# Nanobody replacements at the surface of a WbuC-family cupin

The target is a cupin fold metalloprotein of the WbuC family from *Atopomonas hussainii*, possibly a single domain of it. The site combines an alanine-rich helical surface near the C terminus with neighboring loops that offer backbone groups and charged side chains. The binder is a 122-residue nanobody, numbered sequentially rather than by an antibody scheme.

Target sequence: MPVQLLEPALLAELQAQAASNPRGRQHHNLHAMDEPCHRLLVVLTSDTYIAPHAHFSASKAETLLALRGRVGLTLWSADGQVQQRVLLSPEGTLGVDVPPEQFHSLIALDAQCLIFECKAGPYVPLAEHEFAHWAPREGEAGVGEFLAAECAAFAEVLDA

Starting nanobody: QVQLQESGGGLVQAGGSLRLSCAAAGRTDNITFMGWFRQAPGKEREFVGTMFFREGKIYYADSVKGRFIISRDNAKNTVYLQMNSLKPEDTAVYYCAARVIDPEYGRLAFYWGQGTQVTVSS

A model of the two together, with the target as the first chain:
């Protein structure tokens, strides 16, 4: 693998791609999918939906760093009760290290946010039981309700 | 800043209809969604429905789907909630909500209206 610099031009391109992406987000992998260490950038927008999930493999902890903008992190119990809401930002709580089996979700609290993510490879798609059964999958009818409720909840966190 | 003003609440018999309005004023050109939540006595505020402006998609809570219709008048920055086939369990204070991109640093801000009472008698 050649040396890859995370230059301003790359970041600007990812932002432009996220703005035009129908999913409202853009991933950029710094790794091959079969590598043992996955490192990626993710641009989130105000309408990004990432289904709440947990990784159940003991090796699948993941670290998330908020490099730009504010990100709302919600930690959930397996049955869908909020355990904690955390504001991630470059100027505050920079990131989180999420252990296996911890259900979590993310929303953007700014028009665009940039996240660095590190986790174990190789790539394995989430199993059915790794998705929160109480939350919609991407593209399902409940997505707007989930996002609107989380936005309302984080508005209270930001006011506190 | 954005100010939200609801109107159209009132008393109606079960099976009847009401139309709520929410007018947005102030810095309204960066609204990303507008929608409705409600709060019945002794309950937490719950989602009713919202329109996401980027995609133009409208989402409804299961309890109101097929009975409530959200529409928008872009010229007036107003969102409507047409409530049909009303039931006593729809009795609540209805709140308009909006999410707006603040032009400074691209911050998202969330605003509530003051609420309007809807009472459905059996």
């Amino acid at each position: 693998m050649p040396v890859q610099l995370l230059e301003p031009a790359l970041l600007a391109e990812l932002q432009a791609q996220a703005a035009s992406n129908p999913r409202g987000r853009q991933h950029h992998n710094l790794h091959a999918m079969d590598e043992p260490c996955h490192r990626l950038l993710v641009v989130l927008t105000s309408d990004t939906y990432i289904a709440p999930h947990a990784h159940f493999s003991a090796s699948k902890a993941e670290t998330l760093l908020a490099l730009r903008g504010r990100v709302g992190l919600t930690l959930w119990s397996a049955d869908g009760q909020v355990q904690q809401r955390v504001l991630l930002s470059p100027e505050g709580t920079l990131g989180v290290d999420v252990p296996p089996e911890q259900f979590h979700s993310l929303i953007a609290l700014d028009a665009q946010c940039l996240i660095f993510e590190c986790k174990a490879g190789p790539y394995v798609p989430l199993a059915e039981h790794e998705f929160a059964h109480w939350a919609p999958r991407e593209g399902e009818a409940g997505v707007g309700e989930f996002l609107a409720a989380e936005c309302a909840a984080f508005a209270e966190v930001l006011d506190a | 800043q954005v100010q939200l003003q609801e109107s159209g609440g009132g008393l109606v018999q079960a099976g009847g209809s009401l139309r709520l309005s929410c007018a947005a004023a102030g810095r309204t050109d960066n609204i990303t969604f507008m929608g409705w939540f409600r709060q019945a006595p002794g309950k937490e505020r719950e989602f009713v429905g919202t329109m996401f402006f980027r995609e133009g998609k409208i989402y409804y809570a299961d309890s109101v789907k097929g009975r409530f219709i959200i529409s928008r008048d872009n010229a007036k920055n107003t969102v409507y909630l047409q409530m049909n086939s009303l039931k006593p369990e729809d009795t609540a204070v209805y709140y308009c909500a909006a999410r707006v991109i603040d032009p400074e640093y691209g911050r998202l801000a969330f605003y509530w209206g003051q609420g309007t009472q809807v009472t459905v008698s059996s």

All structures and binding effects described here are computed, and none has been measured. Each mutant is compared with the baseline, the best design up to that point.

## CDR1 and the target's Ser46 loop

Thr32Val leaves predicted affinity about level. The CDR1 threonine only grazes target Ser46, whereas valine, with a methyl in place of the hydroxyl, packs against it. Binder Arg99 gains a hydrogen bond to the backbone of target Ala108 but loses its salt bridge to target Asp47. Gains and losses may cancel, and the baseline is unchanged.

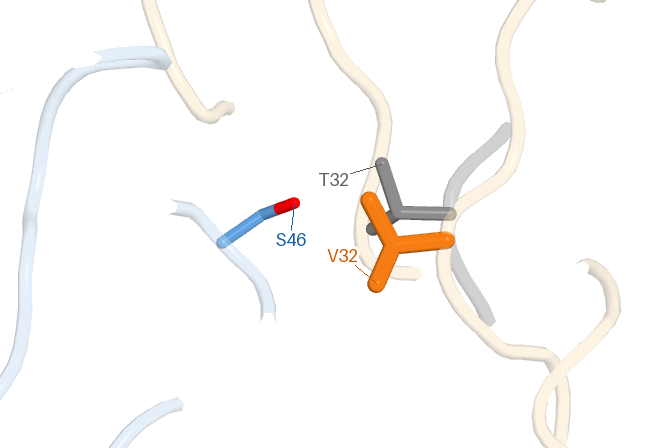
Thr32Val beside target Ser46, with the old side chain in gray, the new one in orange and target residues in blue. Dashes in these pictures mark polar contacts in a single prediction; the description keeps to bonds found in a majority of the models.

## CDR2 and CDR3 along the target's helices

With Tyr59Phe and Phe110Tyr together, predicted affinity falls sharply. In the baseline, Tyr59 of CDR2 rests on target Ala141 and Gly144, and Phe110 of CDR3 covers target Cys151, Ala152 and Ala155. The mutant has no reliably modelled binding mode. A hydroxyl may be unwelcome on the nonpolar patch under Phe110, or missed at position 59, but the two effects cannot be separated.

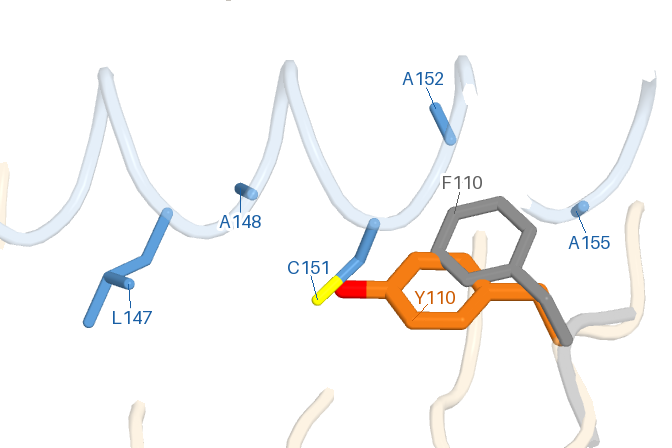
Phe110Tyr, overlaid on the earlier design's pose, near target Ala148, Cys151, Ala152 and Ala155.

Phe52Ile paired with Tyr59Arg also brings a steep fall in predicted affinity, and the complex becomes uncertain. Phe52 of CDR2 ordinarily packs on target Gly144 and Leu147. The pair removes two rings from a surface whose small residues allow flat side chains to lie close, a plausible cost that cannot be assigned to either replacement alone.

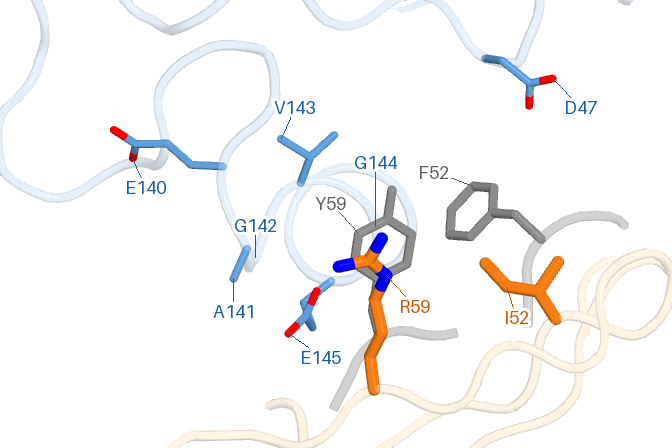
Tyr59Arg and Phe52Ile, with target Asp47 and the stretch from Glu140 to Glu145.

Predicted affinity falls heavily for Arg54Val with Gly106Trp. The baseline's Arg54, in CDR2, hydrogen-bonds to the backbone of target Ala19 and Asn21, while Gly106 of CDR3 makes a backbone hydrogen bond with target Ala111. No dependable pose emerges for the mutant. Valine cannot supply arginine's side-chain bonds, and tryptophan may crowd the loop, so either could be responsible.

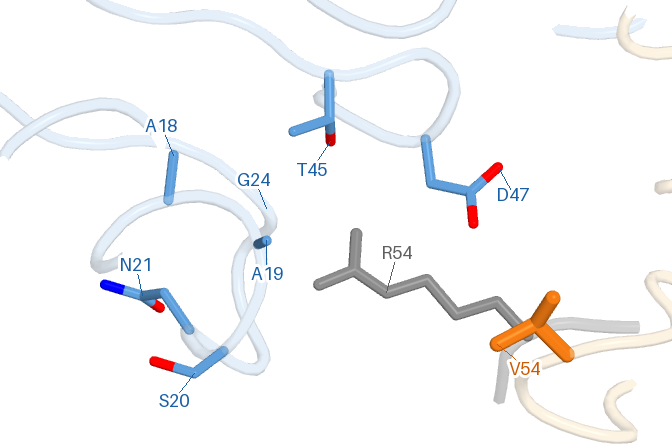
Arg54Val near target Ala19, Asn21, Thr45 and Asp47.

Thr50Asn causes a large fall in predicted affinity. This CDR2 threonine makes only marginal contact with target Gly144 and Ala148, and the asparagine mutant cannot be placed with confidence. Losing so slight a contact does not explain the result.

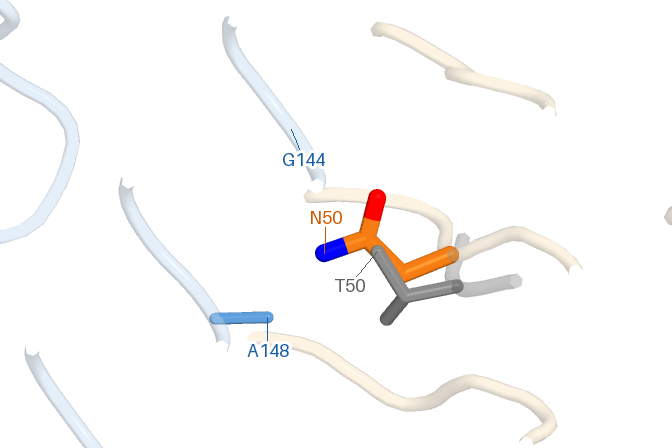
Thr50Asn opposite target Gly144 and Ala148.

## CDR1 at position 28

With Thr28Asn, predicted affinity rises, and the mutant becomes the baseline. Neither residue makes steady contact with the target. An indirect effect on the shape of CDR1 is possible, but the contacts offer no explanation.

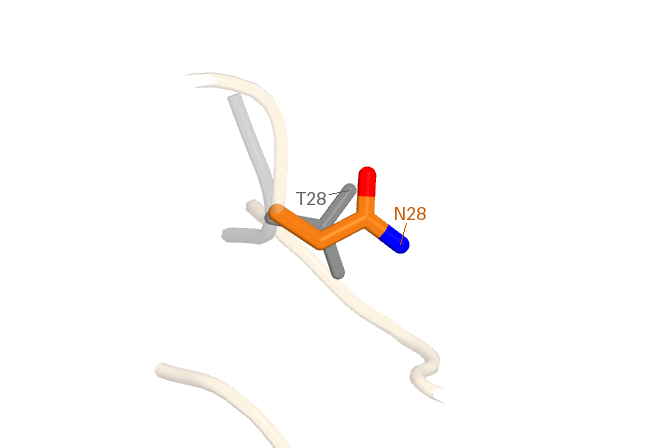
Thr28Asn, with no target residue close enough to be drawn.

## CDR3 and CDR2 between the target's loops and helices

Leu108Asn raises predicted affinity and is carried forward. The CDR3 leucine packs on target Ser46, Leu109, Asp110 and Ala111 and shares a backbone hydrogen bond with Leu109. Asparagine still packs on Leu109 but hydrogen-bonds to the backbone of target Cys151, and the nanobody shifts. Binder Phe52 gains contact with target Asp47, while framework Phe37 leaves target Ala148 and Ala152. The gain may reflect this new seating as much as the amide's own bond.

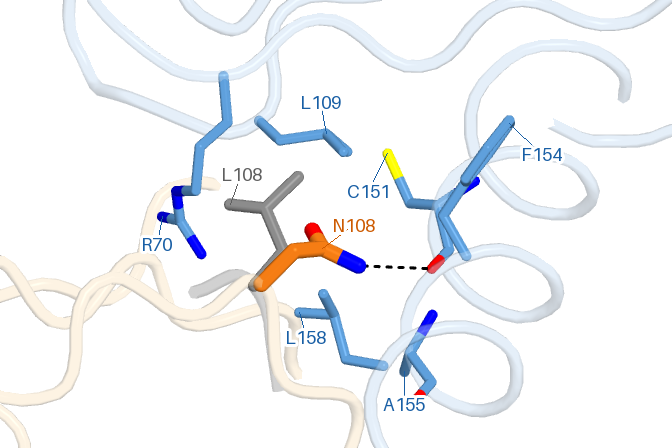
Leu108Asn, with the old binder overlaid on the new pose, near target Arg70, Leu109, Cys151 and Leu158.

Combining Thr50Asn with Phe110Trp makes predicted affinity fall steeply, with no credible pose. Thr50 still only brushes target Gly144 and Ala148 in the baseline, and Phe110 lies on target Cys151 and Ala152. The larger indole may fit poorly there, but Thr50Asn has already been costly by itself, so tryptophan cannot be singled out.

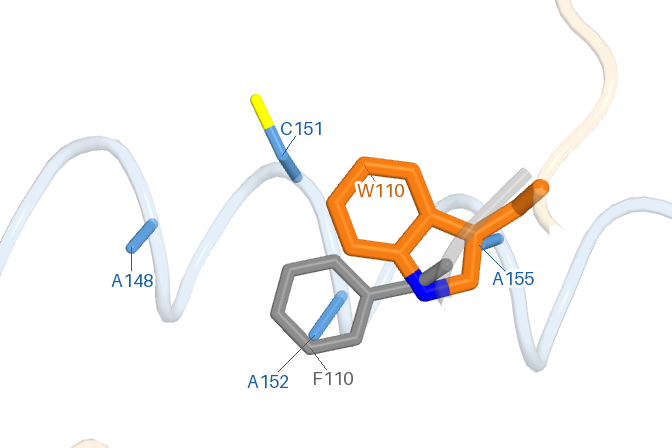
Phe110Trp beside target Ala148, Cys151, Ala152 and Ala155.

For Arg54Tyr, predicted affinity falls. Arginine now hydrogen-bonds to target Thr45 and the backbone of Ala19 and Asn21, and forms a salt bridge with Asp47. Tyrosine packs on target Ala19, Thr45 and Gln112, bonds to Gln112, and reaches Asp47 through its own backbone. Binder Glu55 also gains contacts, while Phe110 loses target Cys151. The new interactions apparently do not make up for arginine's charge and multiple hydrogen-bond donors.

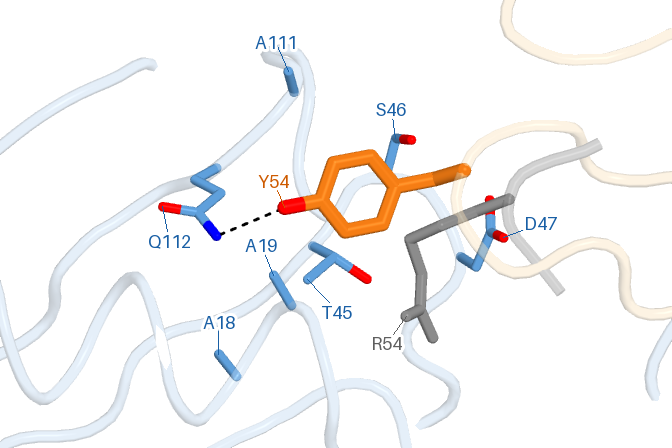
Arg54Tyr among target Ala19, Thr45, Asp47 and Gln112.

Tyr59Ala produces a large fall in predicted affinity and leaves the binding mode unresolved. The tyrosine packs on target Val143 and Gly144 in this baseline, and a methyl group cannot cover the same area. This single replacement suggests that the tyrosine helps seat CDR2 on the helix.

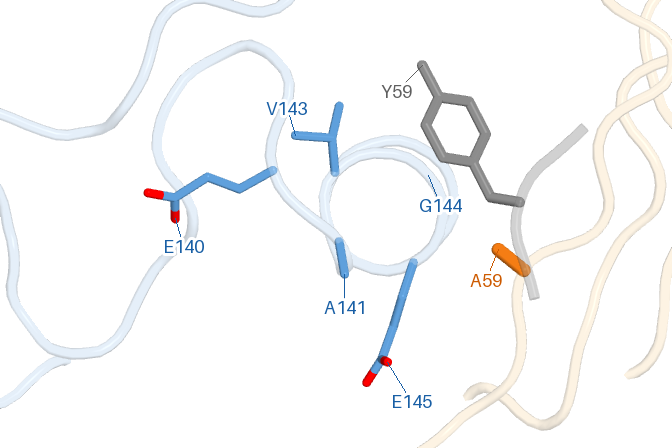
Tyr59Ala near target Ala141, Val143 and Gly144.

When Thr50Asn accompanies Arg99Tyr, predicted affinity rises, and both enter the baseline. Where threonine hardly meets the helix, Asn50 packs on target Gly144 and hydrogen-bonds to its backbone. In CDR3, Tyr99 keeps arginine's packing on target Cys151 but gives up its bonds to the backbone of target Ser46 and Ala108. Binder Asn108 trades its bond to Cys151 for bonds to target Arg70 and the Leu109 backbone, and packs on target Leu158.

Both earlier mutants containing Asn50 lose predicted affinity, so its value appears to depend on its surroundings. Arg99Tyr is not tested alone, and the gain belongs to the pair.

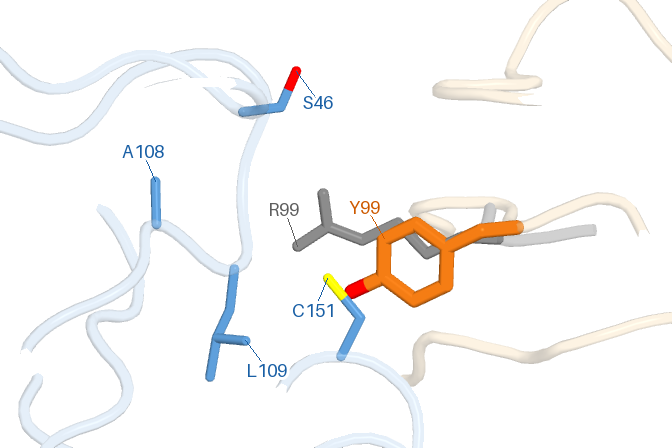
Arg99Tyr near target Ser46, Ala108, Leu109 and Cys151.

## CDR2 and CDR1 around target Asp47

Phe52Ile, this time alone, sends predicted affinity sharply down. The phenylalanine spans target Asp47 and Leu147, and the mutant has no well-defined pose. Isoleucine is also hydrophobic, which suggests that the ring's reach or flat shape matters.

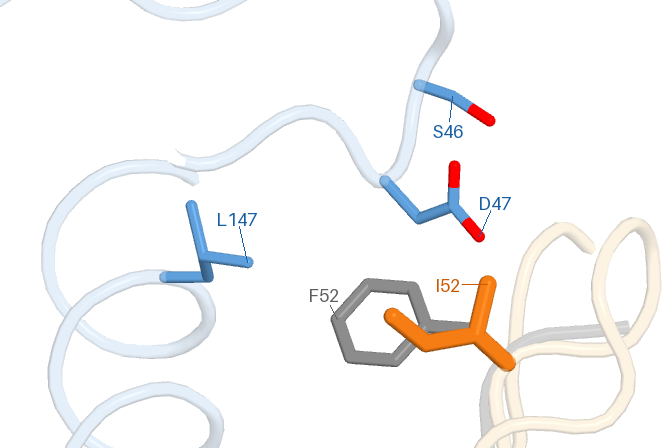
Phe52Ile, overlaid on the earlier design's pose, with target Ser46, Asp47 and Leu147.

Thr32Val with Ile58Thr gives a large fall in predicted affinity. Valine turns a glancing contact with target Ser46 into packing on Ser46 and Asp47, while position 58 of CDR2 has no steady target contact before or after. Despite some new contacts elsewhere, binder Arg54 loses its bond to the backbone of target Asn21, and Ile101 leaves target Leu109 and Asp110.

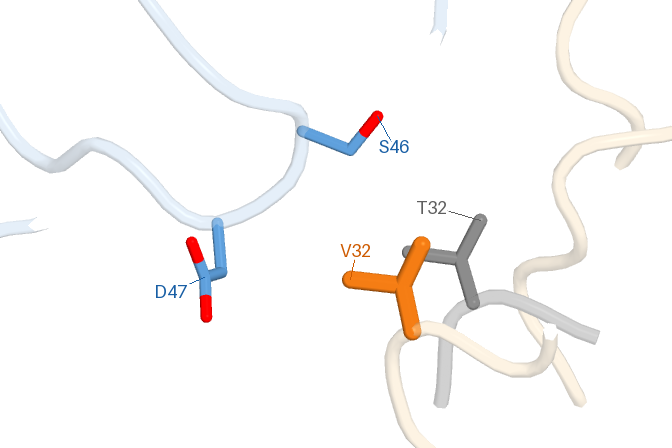
Thr32Val, in the mutant that also carries Ile58Thr, beside target Ser46 and Asp47.

With Thr32Val alone on this baseline, predicted affinity falls, though less severely. Valine again packs on target Ser46 and Asp47, and binder Arg54 loses its bonds to target Thr45 and the Ala19 backbone. Here, as in the starting design where the replacement is neutral, closer packing at position 32 seems to come at the expense of nearby polar contacts. The comparison also suggests that Ile58Thr adds to the double mutant's loss, for reasons its lack of contacts leaves open.

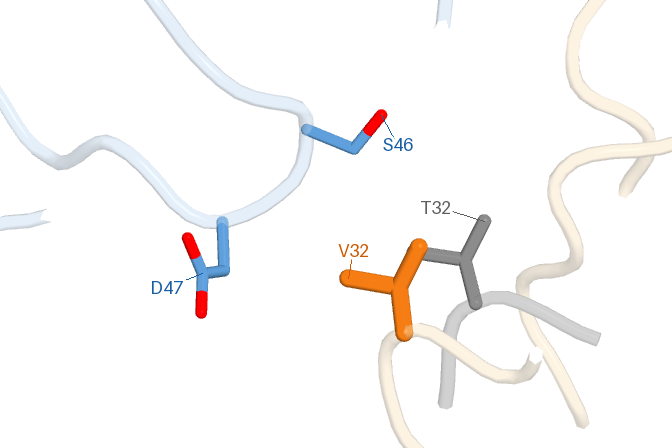
Thr32Val alone, beside target Ser46 and Asp47.

## CDR3 at position 104

Predicted affinity holds roughly steady with Glu104Asp, and the baseline stays. The replacement shortens a CDR3 side chain while keeping its charge, and neither form consistently touches the target, which fits the neutral result.

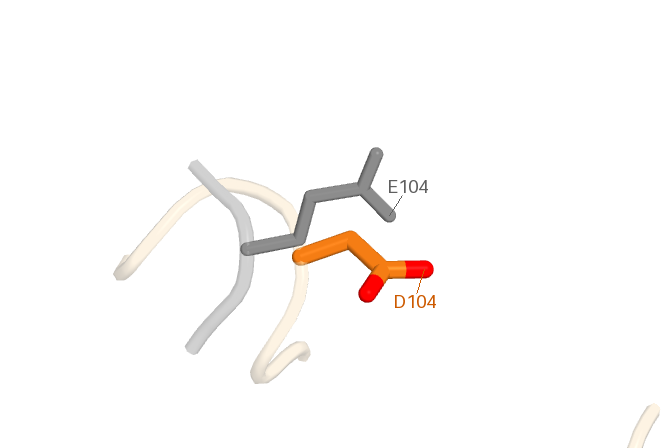
Glu104Asp, with no target residue within drawing range.

## CDR2 and CDR3 against the target's loops

Phe52Gly leads to a steep fall in predicted affinity, and no pose can be assigned reliably. Glycine removes the side chain that packs on target Asp47 and Leu147 and may also loosen CDR2. Together with the isoleucine result, this points to a need for the phenyl ring.

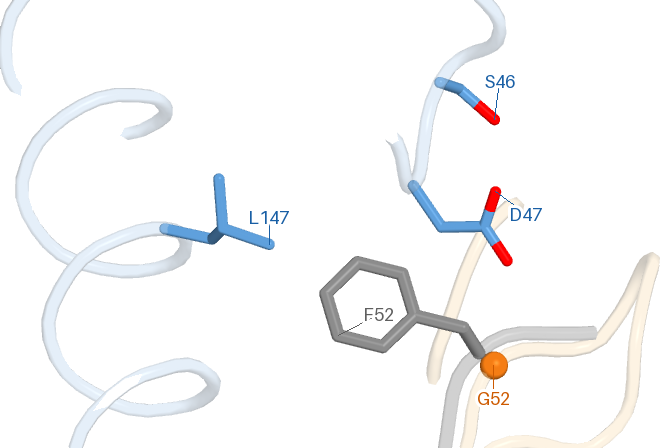
Phe52Gly, overlaid on the earlier design's pose, with target Ser46, Asp47 and Leu147.

Glu55Asn raises predicted affinity and joins the baseline. The CDR2 glutamate packs on target Pro22, whereas asparagine hydrogen-bonds to that residue's backbone, and neighboring Arg54 gains a bond there too. An amide can donate a hydrogen bond to a backbone carbonyl, which a carboxylate cannot. Removing a negative charge near target Asp47 may also help.

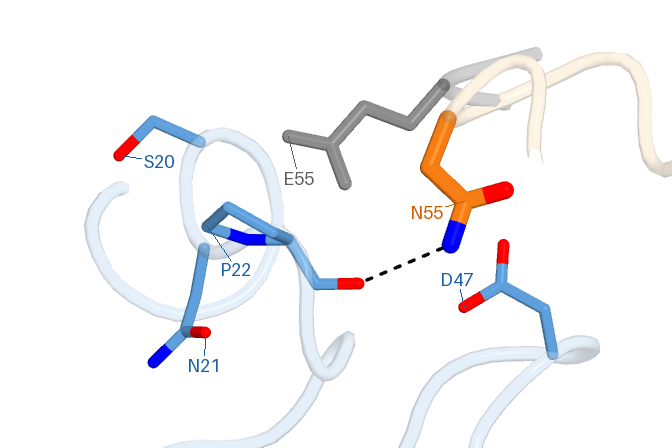
Glu55Asn near target Ser20, Asn21, Pro22 and Asp47.

Ile101Leu has little effect on predicted affinity and is not kept. Isoleucine at this CDR3 position packs on target Leu109 and Asp110, while leucine packs on Asp110 and Ala111. Binder Thr32 also gains contact with target Ser46. The loop seems to accept either aliphatic shape.

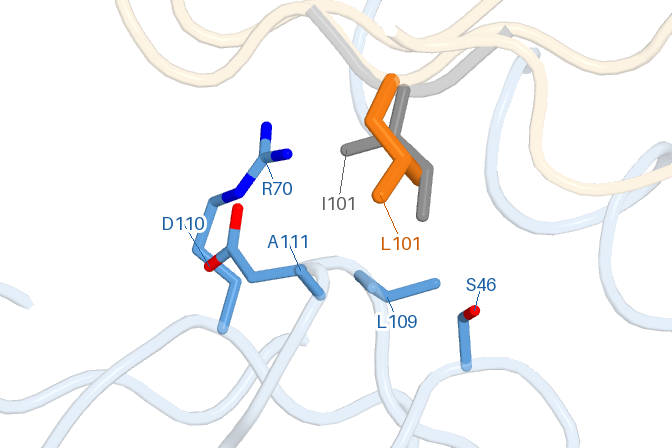
Ile101Leu near target Leu109, Asp110 and Ala111.

## The resulting complex

The best design carries Thr28Asn, Thr50Asn, Glu55Asn, Arg99Tyr and Leu108Asn. Its predicted affinity is far above that of the starting nanobody, and its interface is modelled with confidence.

Final nanobody: QVQLQESGGGLVQAGGSLRLSCAAAGRNDNITFMGWFRQAPGKEREFVGNMFFRNGKIYYADSVKGRFIISRDNAKNTVYLQMNSLKPEDTAVYYCAAYVIDPEYGRNAFYWGQGTQVTVSS

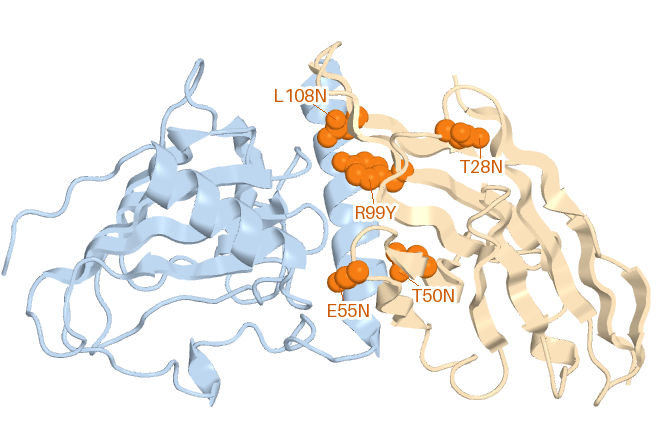
The whole final complex, with the target in pale blue, the binder in pale orange and side chains that differ from the start as orange spheres.

## What the target wants from a binder

The predictions favor aromatic side chains over the target's helical surface. Binder Phe52, across target Asp47 and Leu147, and Tyr59, on target Val143 and Gly144, have the clearest support. Binder Phe33, Phe47, Tyr99 and Phe110 cover more of the stretch from target Gly144 to Ala152, though none is tested by a single replacement.

At the surrounding loops, the predictions favor hydrogen-bonding side chains. Binder Arg54 pairs with target Asp47 and bonds to Thr45 and the backbone of Ala19, Asn21 and Pro22. Binder Asn55 also engages Pro22, and Asn108 reaches target Arg70 and Leu109. Asn50, against target Gly144, is favored only in the company of Tyr99, and Asn28 helps without an evident contact. Position 101 accepts isoleucine or leucine, and position 104 either acidic residue.

The changes to avoid are removing the rings at positions 52 and 59, giving up Arg54, and placing valine at position 32 in the improved interface, where added packing coincides with lost polar contacts and lower predicted affinity.